# Reading a minibinder's interface with L-threonylcarbamoyladenylate synthase

A tryptophan, set in a loop just after two arginines, marks this site on L-threonylcarbamoyladenylate synthase from Micromonosporaceae. Every structure and outcome here is a computer prediction, and no binding has been measured.

Target sequence, possibly one domain of the enzyme: MKLIRPDELPLAIEALEAGELVVVPTRRWYMICANACDHVACARIYAGKGRPRSKSLAYILPSLGAADERFIMTPAAIQLASDFWPGDLAMILRWRDSEYAEQHLSVGVPNALVTLDSGLLGQLAGRSRVPIVATTANLSDPSKAFGPADHSSRG

Starting 80-residue binder: EFRFKMEEQIEEDEDLSDEEREELREEMEEVRRRILRSLGLDEDADDFEVGDIEDAMDGVDFTDPDSANGVYWGFDRRRR

Computed backbone of the complex, before any changes:
Amino acid sequence: MKLIRPDELPLAIEALEAGELVVVPTRRWYMICANACDHVACARIYAGKGRPRSKSLAYILPSLGAADERFIMTPAAIQLASDFWPGDLAMILRWRDSEYAEQHLSVGVPNALVTLDSGLLGQLAGRSRVPIVATTANLSDPSKAFGPADHSSRG
Amino acid sequence: EFRFKMEEQIEEDEDLSDEEREELREEMEEVRRRILRSLGLDEDADDFEVGDIEDAMDGVDFTDPDSANGVYWGFDRRRR
């Protein structure tokens, strides 16, 4: 697993395509990224985080066109995508082909959390030849806001 | 059928100062209004909220058909 700088994007793409995990900095937190088609790589994310399969990885779109290709886009979803993507918006969308997604991708089924990111993560997805999934690096505990992970006692 | 789910996430974050908490609340409300405007809906509607992406990744059951069409935003909730 490798933390990348913005000028290292080609190396990150090669690593993802080779089945490695890549850590991408964002405005908020670090994101662990994997090739969605690489079930071994994605399984390492779940195992490393102790993450149940019901808590999916986020699907990072390579382009706006890919959204309609992969997901059912209601009129409302089309409008939101038109106005806010690329950007900070995410939507939970239903796969057009949930059987394909279940068999070939490490994602939520029948629904996935979908975004077209405007930052480095979006550039990674747009330039990669493989579909990208991501989740938080878990450097921030869901139960806290003061840095290192803690049990429920951290205030 | 397209449905937007309501989530309110700001009030339990103890790491933020009172000023930072108010700024986040204002940003969340501005984003909510922008989304309602994009959809041609009443900007003052009080039964529509936008969730935080990080909370969605931790809390949403993607096998539940009712989770479809939920709307989320990447708010900057980091401490300064």
């Amino acid at each position: 697993m490798k933390l990348i700088r913005p000028d290292e994007l080609p190396l990150a793409i090669e690593a993802l395509e080779a089945g490695e995990l890549v850590v991408v900095p964002t405005r908020r937190w670090y994101m662990i990224c994997a090739n969605a088609c690489d079930h071994v790589a994605c399984a390492r994310i779940y195992a490393g985080k102790g993450r149940p399969r019901s808590k999916s990885l986020a699907y990072i779109l390579p382009s706006l066109g890919a959204a309609d290709e992969r997901f059912i886009m209601t009129p409302a979803a089309i409008q939101l995508a038109s106005d806010f993507w690329p950007g900070d918006l995410a939507m939970i969308l239903r796969w057009r082909d949930s059987e394909y997604a279940e068999q070939h991708l490490s994602v939520g089924v029948p629904n996935a959390l979908v975004t077209l990111d405007s930052g480095l993560l979006g550039q990674l997805a747009g330039r990669s030849r493989v579909p990208i999934v991501a989740t938080t690096a878990n450097l921030s505990d869901p139960s806290k806001a003061f840095g290192p992970a803690d049990h429920s006692s951290r205030g | 059928e397209f449905r937007f789910k309501m989530e309110e996430q700001i009030e339990e974050d103890e790491d933020l100062s009172d000023e930072e908490r108010e700024e986040l609340r204002e940003e969340m409300e501005e984003v909510r209004r922008r989304i309602l405007r994009s959809l041609g809906l009443d900007e003052d509607a009080d039964d529509f909220e936008v969730g935080d992406i990080e909370d969605a990744m931790d809390g949403v059951d993607f096998t539940d058909p009712d989770s479809a069409n939920g709307v989320y935003w990447g708010f900057d909730r980091r401490r300064r």

The binder's first helix lies against target L80 and F84, and its strand pairs with target A90 and I92. Its second helix meets target R28 and W29, and the following loop reaches target N111. Each variant is made from the incumbent, the best design so far, and compared with it. All edits are to the binder.

## 1. V60E, F62Y, W73F

Q: I need a binder at least as good as the incumbent. Does the V60E, F62Y, W73F variant clear that bar?

A: No, it is predicted to fall short. Binder position 60 loses its packing on target I92, position 62 on target A112, and position 73 on target F84, while the pose shifts. Reduced hydrophobic contact may be responsible, but no edit is isolated.

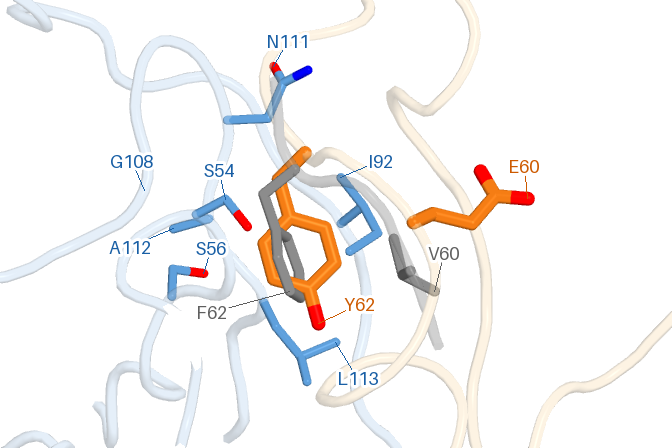
F62Y and V60E, with old side chains gray and new ones orange, near target S56, I92, N111 and L113 in blue. Only one of the repeated predictions is pictured each time, with dashes for its possible hydrogen bonds; the text follows the consensus of the predictions, so the two can differ.

## 2. S67A

Q: Is the S67A variant expected to keep, gain or lose binding?

A: It is expected to gain binding, and becomes the incumbent. Alanine gives up serine's hydrogen bond to target N111 and only grazes that residue. Binder F62 makes a new backbone hydrogen bond to target N111, while binder A56 leaves target L113. The loop may settle more favorably without the hydroxyl.

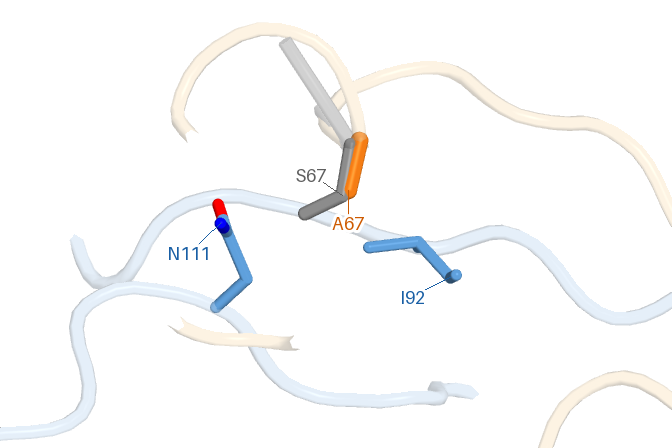
S67A beside target I92 and N111.

## 3. F62W, Y72D, R77K

Q: In which direction do F62W, Y72D and R77K shift predicted affinity?

A: Sharply downward, and no reliable pose emerges. In the incumbent, binder F62 nestles among target S56, I92 and L113, and binder Y72 covers target A90 and I92. A bulkier ring or a carboxylate could disrupt this packing. R77K preserves a positive charge that previously lay near target R28.

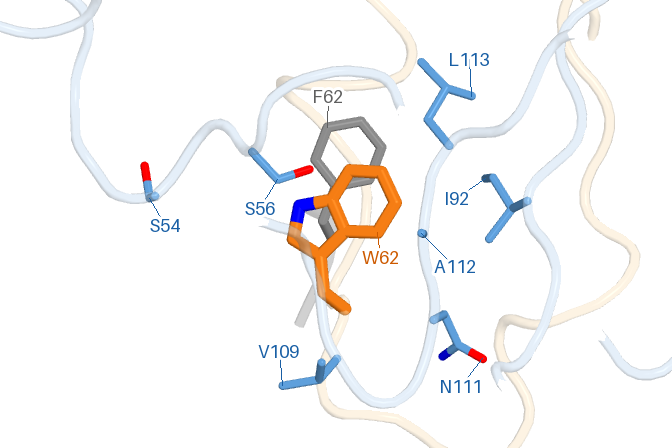
F62W with target S56, I92, N111 and L113.

## 4. F62R, Y72M, R78L

Q: Do F62R, Y72M and R78L hurt or help binding?

A: They hurt predicted binding greatly. Binder R62 touches only target S54, abandoning the ring's pocket. Binder M72 preserves strand pairing, while binder L78 loses a hydrogen bond to target R27 and rests on target R28 and W29. The vacated pocket is a plausible cause.

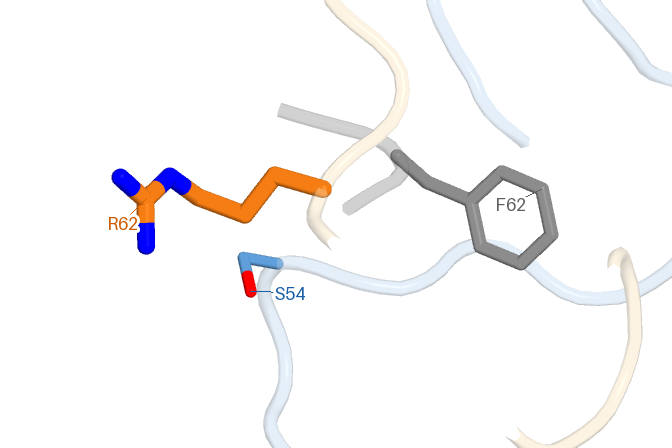
F62R near target S54, with the old binder laid onto the new pose.

## 5. L39M, M57S, A67Y

Q: Does the L39M, M57S, A67Y variant at least match the incumbent?

A: No, its predicted binding is weaker. Binder M39 keeps target L80 but loses target A76, binder S57 surrenders methionine's packing on target A58, L113 and T135, and binder Y67 merely brushes target I92. Binder N69 also loses its strand bond to target I92. These losses may add up.

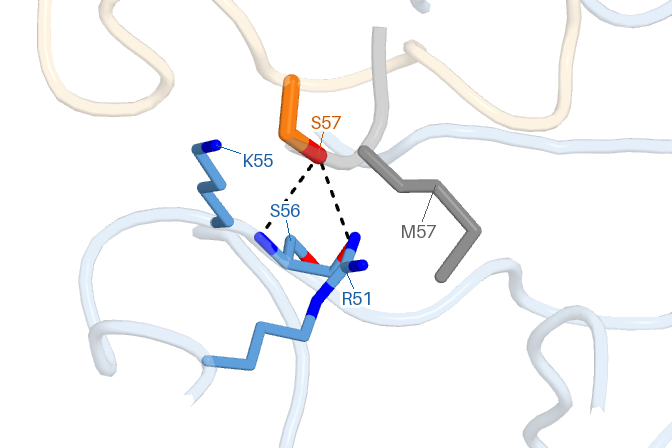
M57S near target R51, K55 and S56, with the old binder laid onto the new pose.

## 6. A68P

Q: Should the A68P variant keep, gain or lose binding?

A: It is predicted to lose binding. Proline adds packing against target N111, but the pose shifts, binder N69 loses its backbone bond to target I92, and binder F62 leaves target K55. A rigid residue just before the strand may distort its pairing.

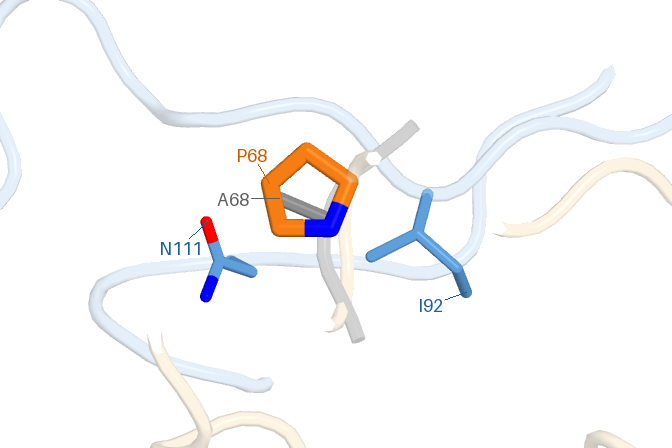
A68P beside target I92 and N111.

## 7. V71L, R77G, R78L

Q: Which way do V71L, R77G and R78L move predicted affinity?

A: Downward. Binder L71 keeps target L80 and adds target M91, while the two arginine replacements scarcely reach the target. The pose shifts, separating binder M57 from target L113 and T135 and undoing binder Y72's packing on target A90. New contacts elsewhere apparently do not compensate.

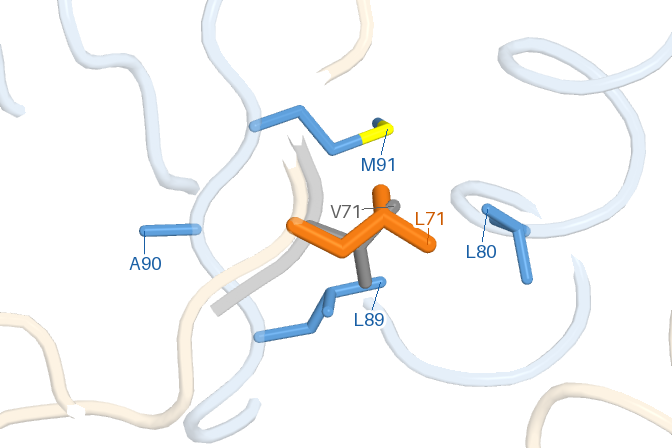
V71L with target L80, L89, A90 and M91.

## 8. I35K

Q: Does I35K hurt or help binding?

A: It hurts severely in the prediction, leaving no trustworthy pose. Binder I35 sits against target L80 and F84, a hydrophobic patch on a helix. Lysine probably fails there because burying its charge is costly.

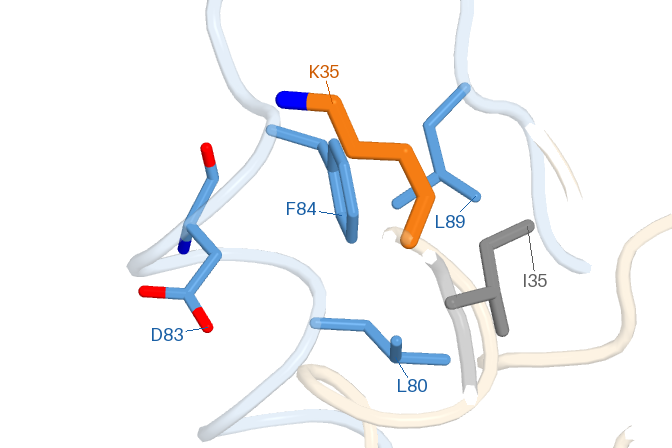
I35K near target L80, D83, F84 and L89, with the variant laid onto the earlier design's pose.

## 9. D76Q

Q: Is the D76Q variant at least as good as the incumbent?

A: No, it is predicted to fall short. Binder D76 lies against target R27, whereas glutamine hardly reaches it. An acid probably suits this arginine-rich loop better than a neutral amide does.

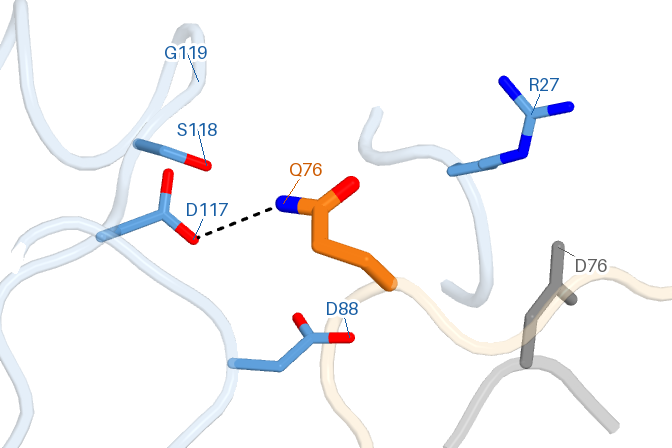
D76Q near target R27 and D88, with the old binder laid onto the new pose.

## 10. R34K, M57A, D58P

Q: Is the R34K, M57A, D58P variant expected to keep, gain or lose binding?

A: A large loss is expected. Binder K34 still meets target F84, but positions 57 and 58 lose all steady contact, including backbone hydrogen bonds to target R51 and K55. Alanine lacks methionine's reach, and proline may disturb the helix; their effects cannot be separated.

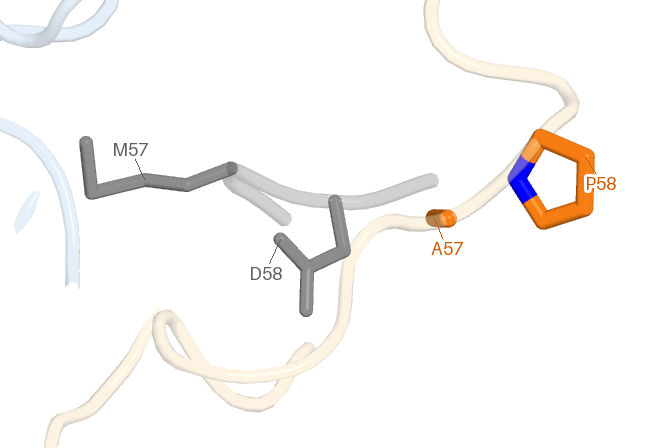
M57A and D58P, with the old binder laid onto the new pose and no target residue close enough to draw.

## 11. L39I, W73Y, F75G

Q: In which direction do L39I, W73Y and F75G shift predicted affinity?

A: Steeply downward. Binder I39 retains leucine's contacts, and position 75 makes little contact before or after. Binder positions 73 and 38 both lose target F84, and binder Y72 stops packing against target A90. Uncovering F84 may matter, as in variant 1, and glycine may loosen the chain.

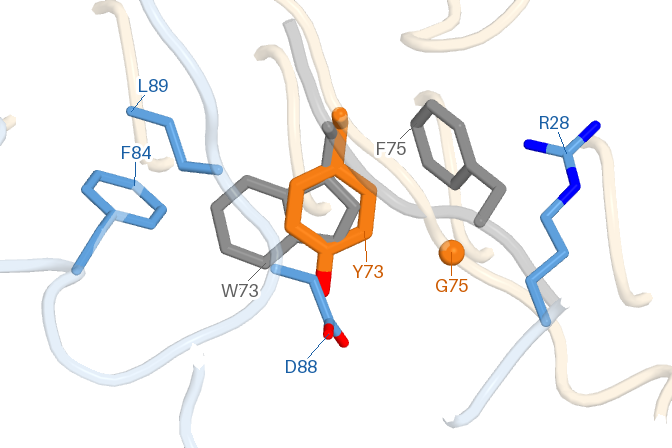
W73Y and F75G with target R28, F84, D88 and L89.

## 12. S38R, D58E, Y72Q

Q: Do S38R, D58E and Y72Q hurt or help binding?

A: They hurt predicted binding badly, with no dependable pose to inspect. Arginine may crowd the spot where binder S38 hydrogen-bonds to target D83, and glutamine removes the ring covering target A90 and I92. D58E keeps an acid where the incumbent meets target K55. No single cause is established.

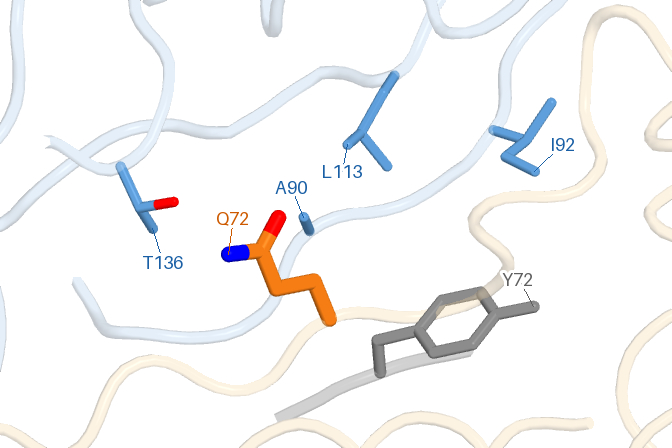
Y72Q with target A90, I92, L113 and T136.

## 13. M57R, F62V, R78F

Q: Does the M57R, F62V, R78F variant clear the incumbent's bar?

A: No, it is predicted to fall far short. Binder R57 loses methionine's packing, and binder V62 holds target N111 but no longer reaches target I92 or L113. Binder F78 leans on target R28 and W29, apparently too little to offset the lost hydrophobic contact.

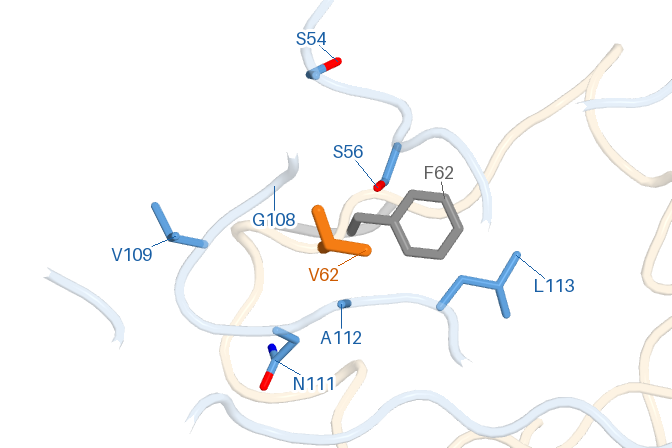
F62V with target S56, G108, N111 and A112.

## 14. R34H, V60E, R78Q

Q: Should the R34H, V60E, R78Q variant keep, gain or lose binding?

A: It is predicted to lose heavily. Binder H34 still contacts target F84, and binder E60 target I92, while binder Q78 lets go of target R27 and R28. A charge beside hydrophobic I92 may be unfavorable, though the contacts do not explain so large a drop.

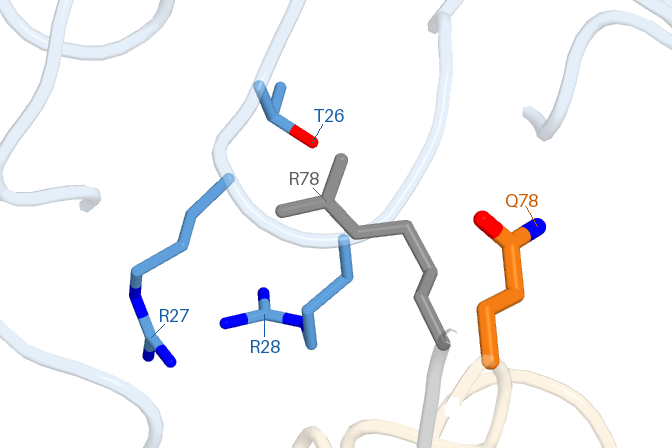
R78Q near target T26, R27 and R28.

## 15. R78P

Q: Which way does R78P move predicted affinity?

A: Neither way; it is about unchanged, and the incumbent stays. Proline gives up arginine's hydrogen bond to target R27 and its packing on target R27 and R28. Those contacts appear dispensable, suggesting that earlier losses involving position 78 owe more to the accompanying edits.

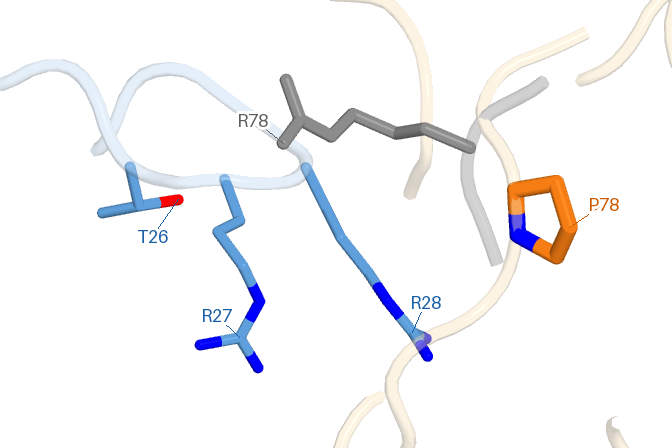
R78P near target T26, R27 and R28.

## 16. D58E, F62Y, G74D

Q: Do D58E, F62Y and G74D hurt or help binding?

A: They help predicted binding, and all three are carried forward. The longer binder E58 forms a salt bridge with target R51. Binder Y62 keeps the pocket, adding packing on target A112 and a backbone bond with target S54. Binder D74 forms salt bridges with target R27 and R28, and keeps its backbone bond to target D88 despite their like charges. Better charge pairing plausibly contributes, but no edit earns the credit alone.

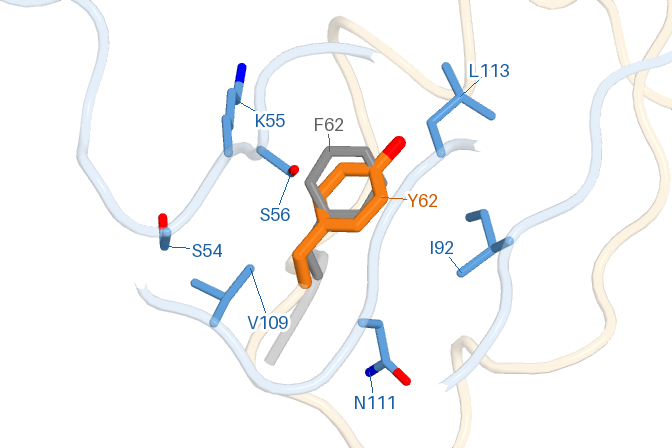
F62Y with target S54, K55, S56, I92, N111 and L113.

## What the target wants

The best design overall carries S67A, D58E, F62Y and G74D. It is predicted to bind far better than the start, with a confidently modelled interface.

Final sequence: EFRFKMEEQIEEDEDLSDEEREELREEMEEVRRRILRSLGLDEDADDFEVGDIEDAMEGVDYTDPDAANGVYWDFDRRRR

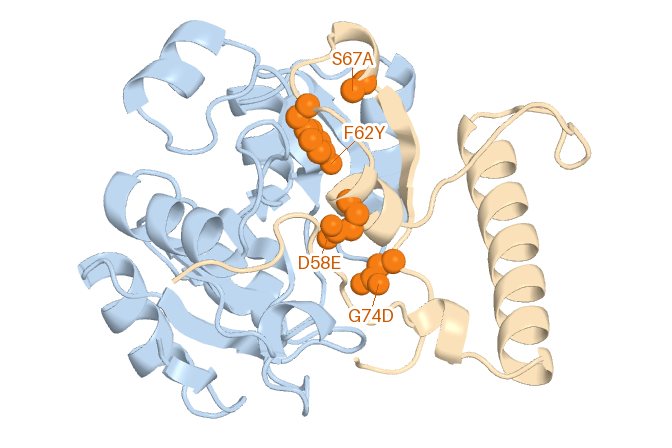
The final complex, with the target pale blue, the binder pale orange and side chains that differ from the start as orange spheres.

The predictions favor hydrophobic cover for target L80 and F84, most clearly from binder I35, probably supported by W73 and a small S38. They favor an intact binder strand, with Y72 over target A90 and I92, and alanine rather than serine at binder position 67. Variants with combined edits suggest keeping binder M57 and V60, with phenylalanine or tyrosine at 62.

Around this core, the predictions favor acids at binder positions 58, 74 and 76, facing target R51, R28 and R27. They disfavor lysine at binder position 35, proline at 68 and glutamine in place of the acid at 76. Less certainly, they also argue against charges at binder positions 60 and 62, and against smaller side chains at 57, 72 and 73.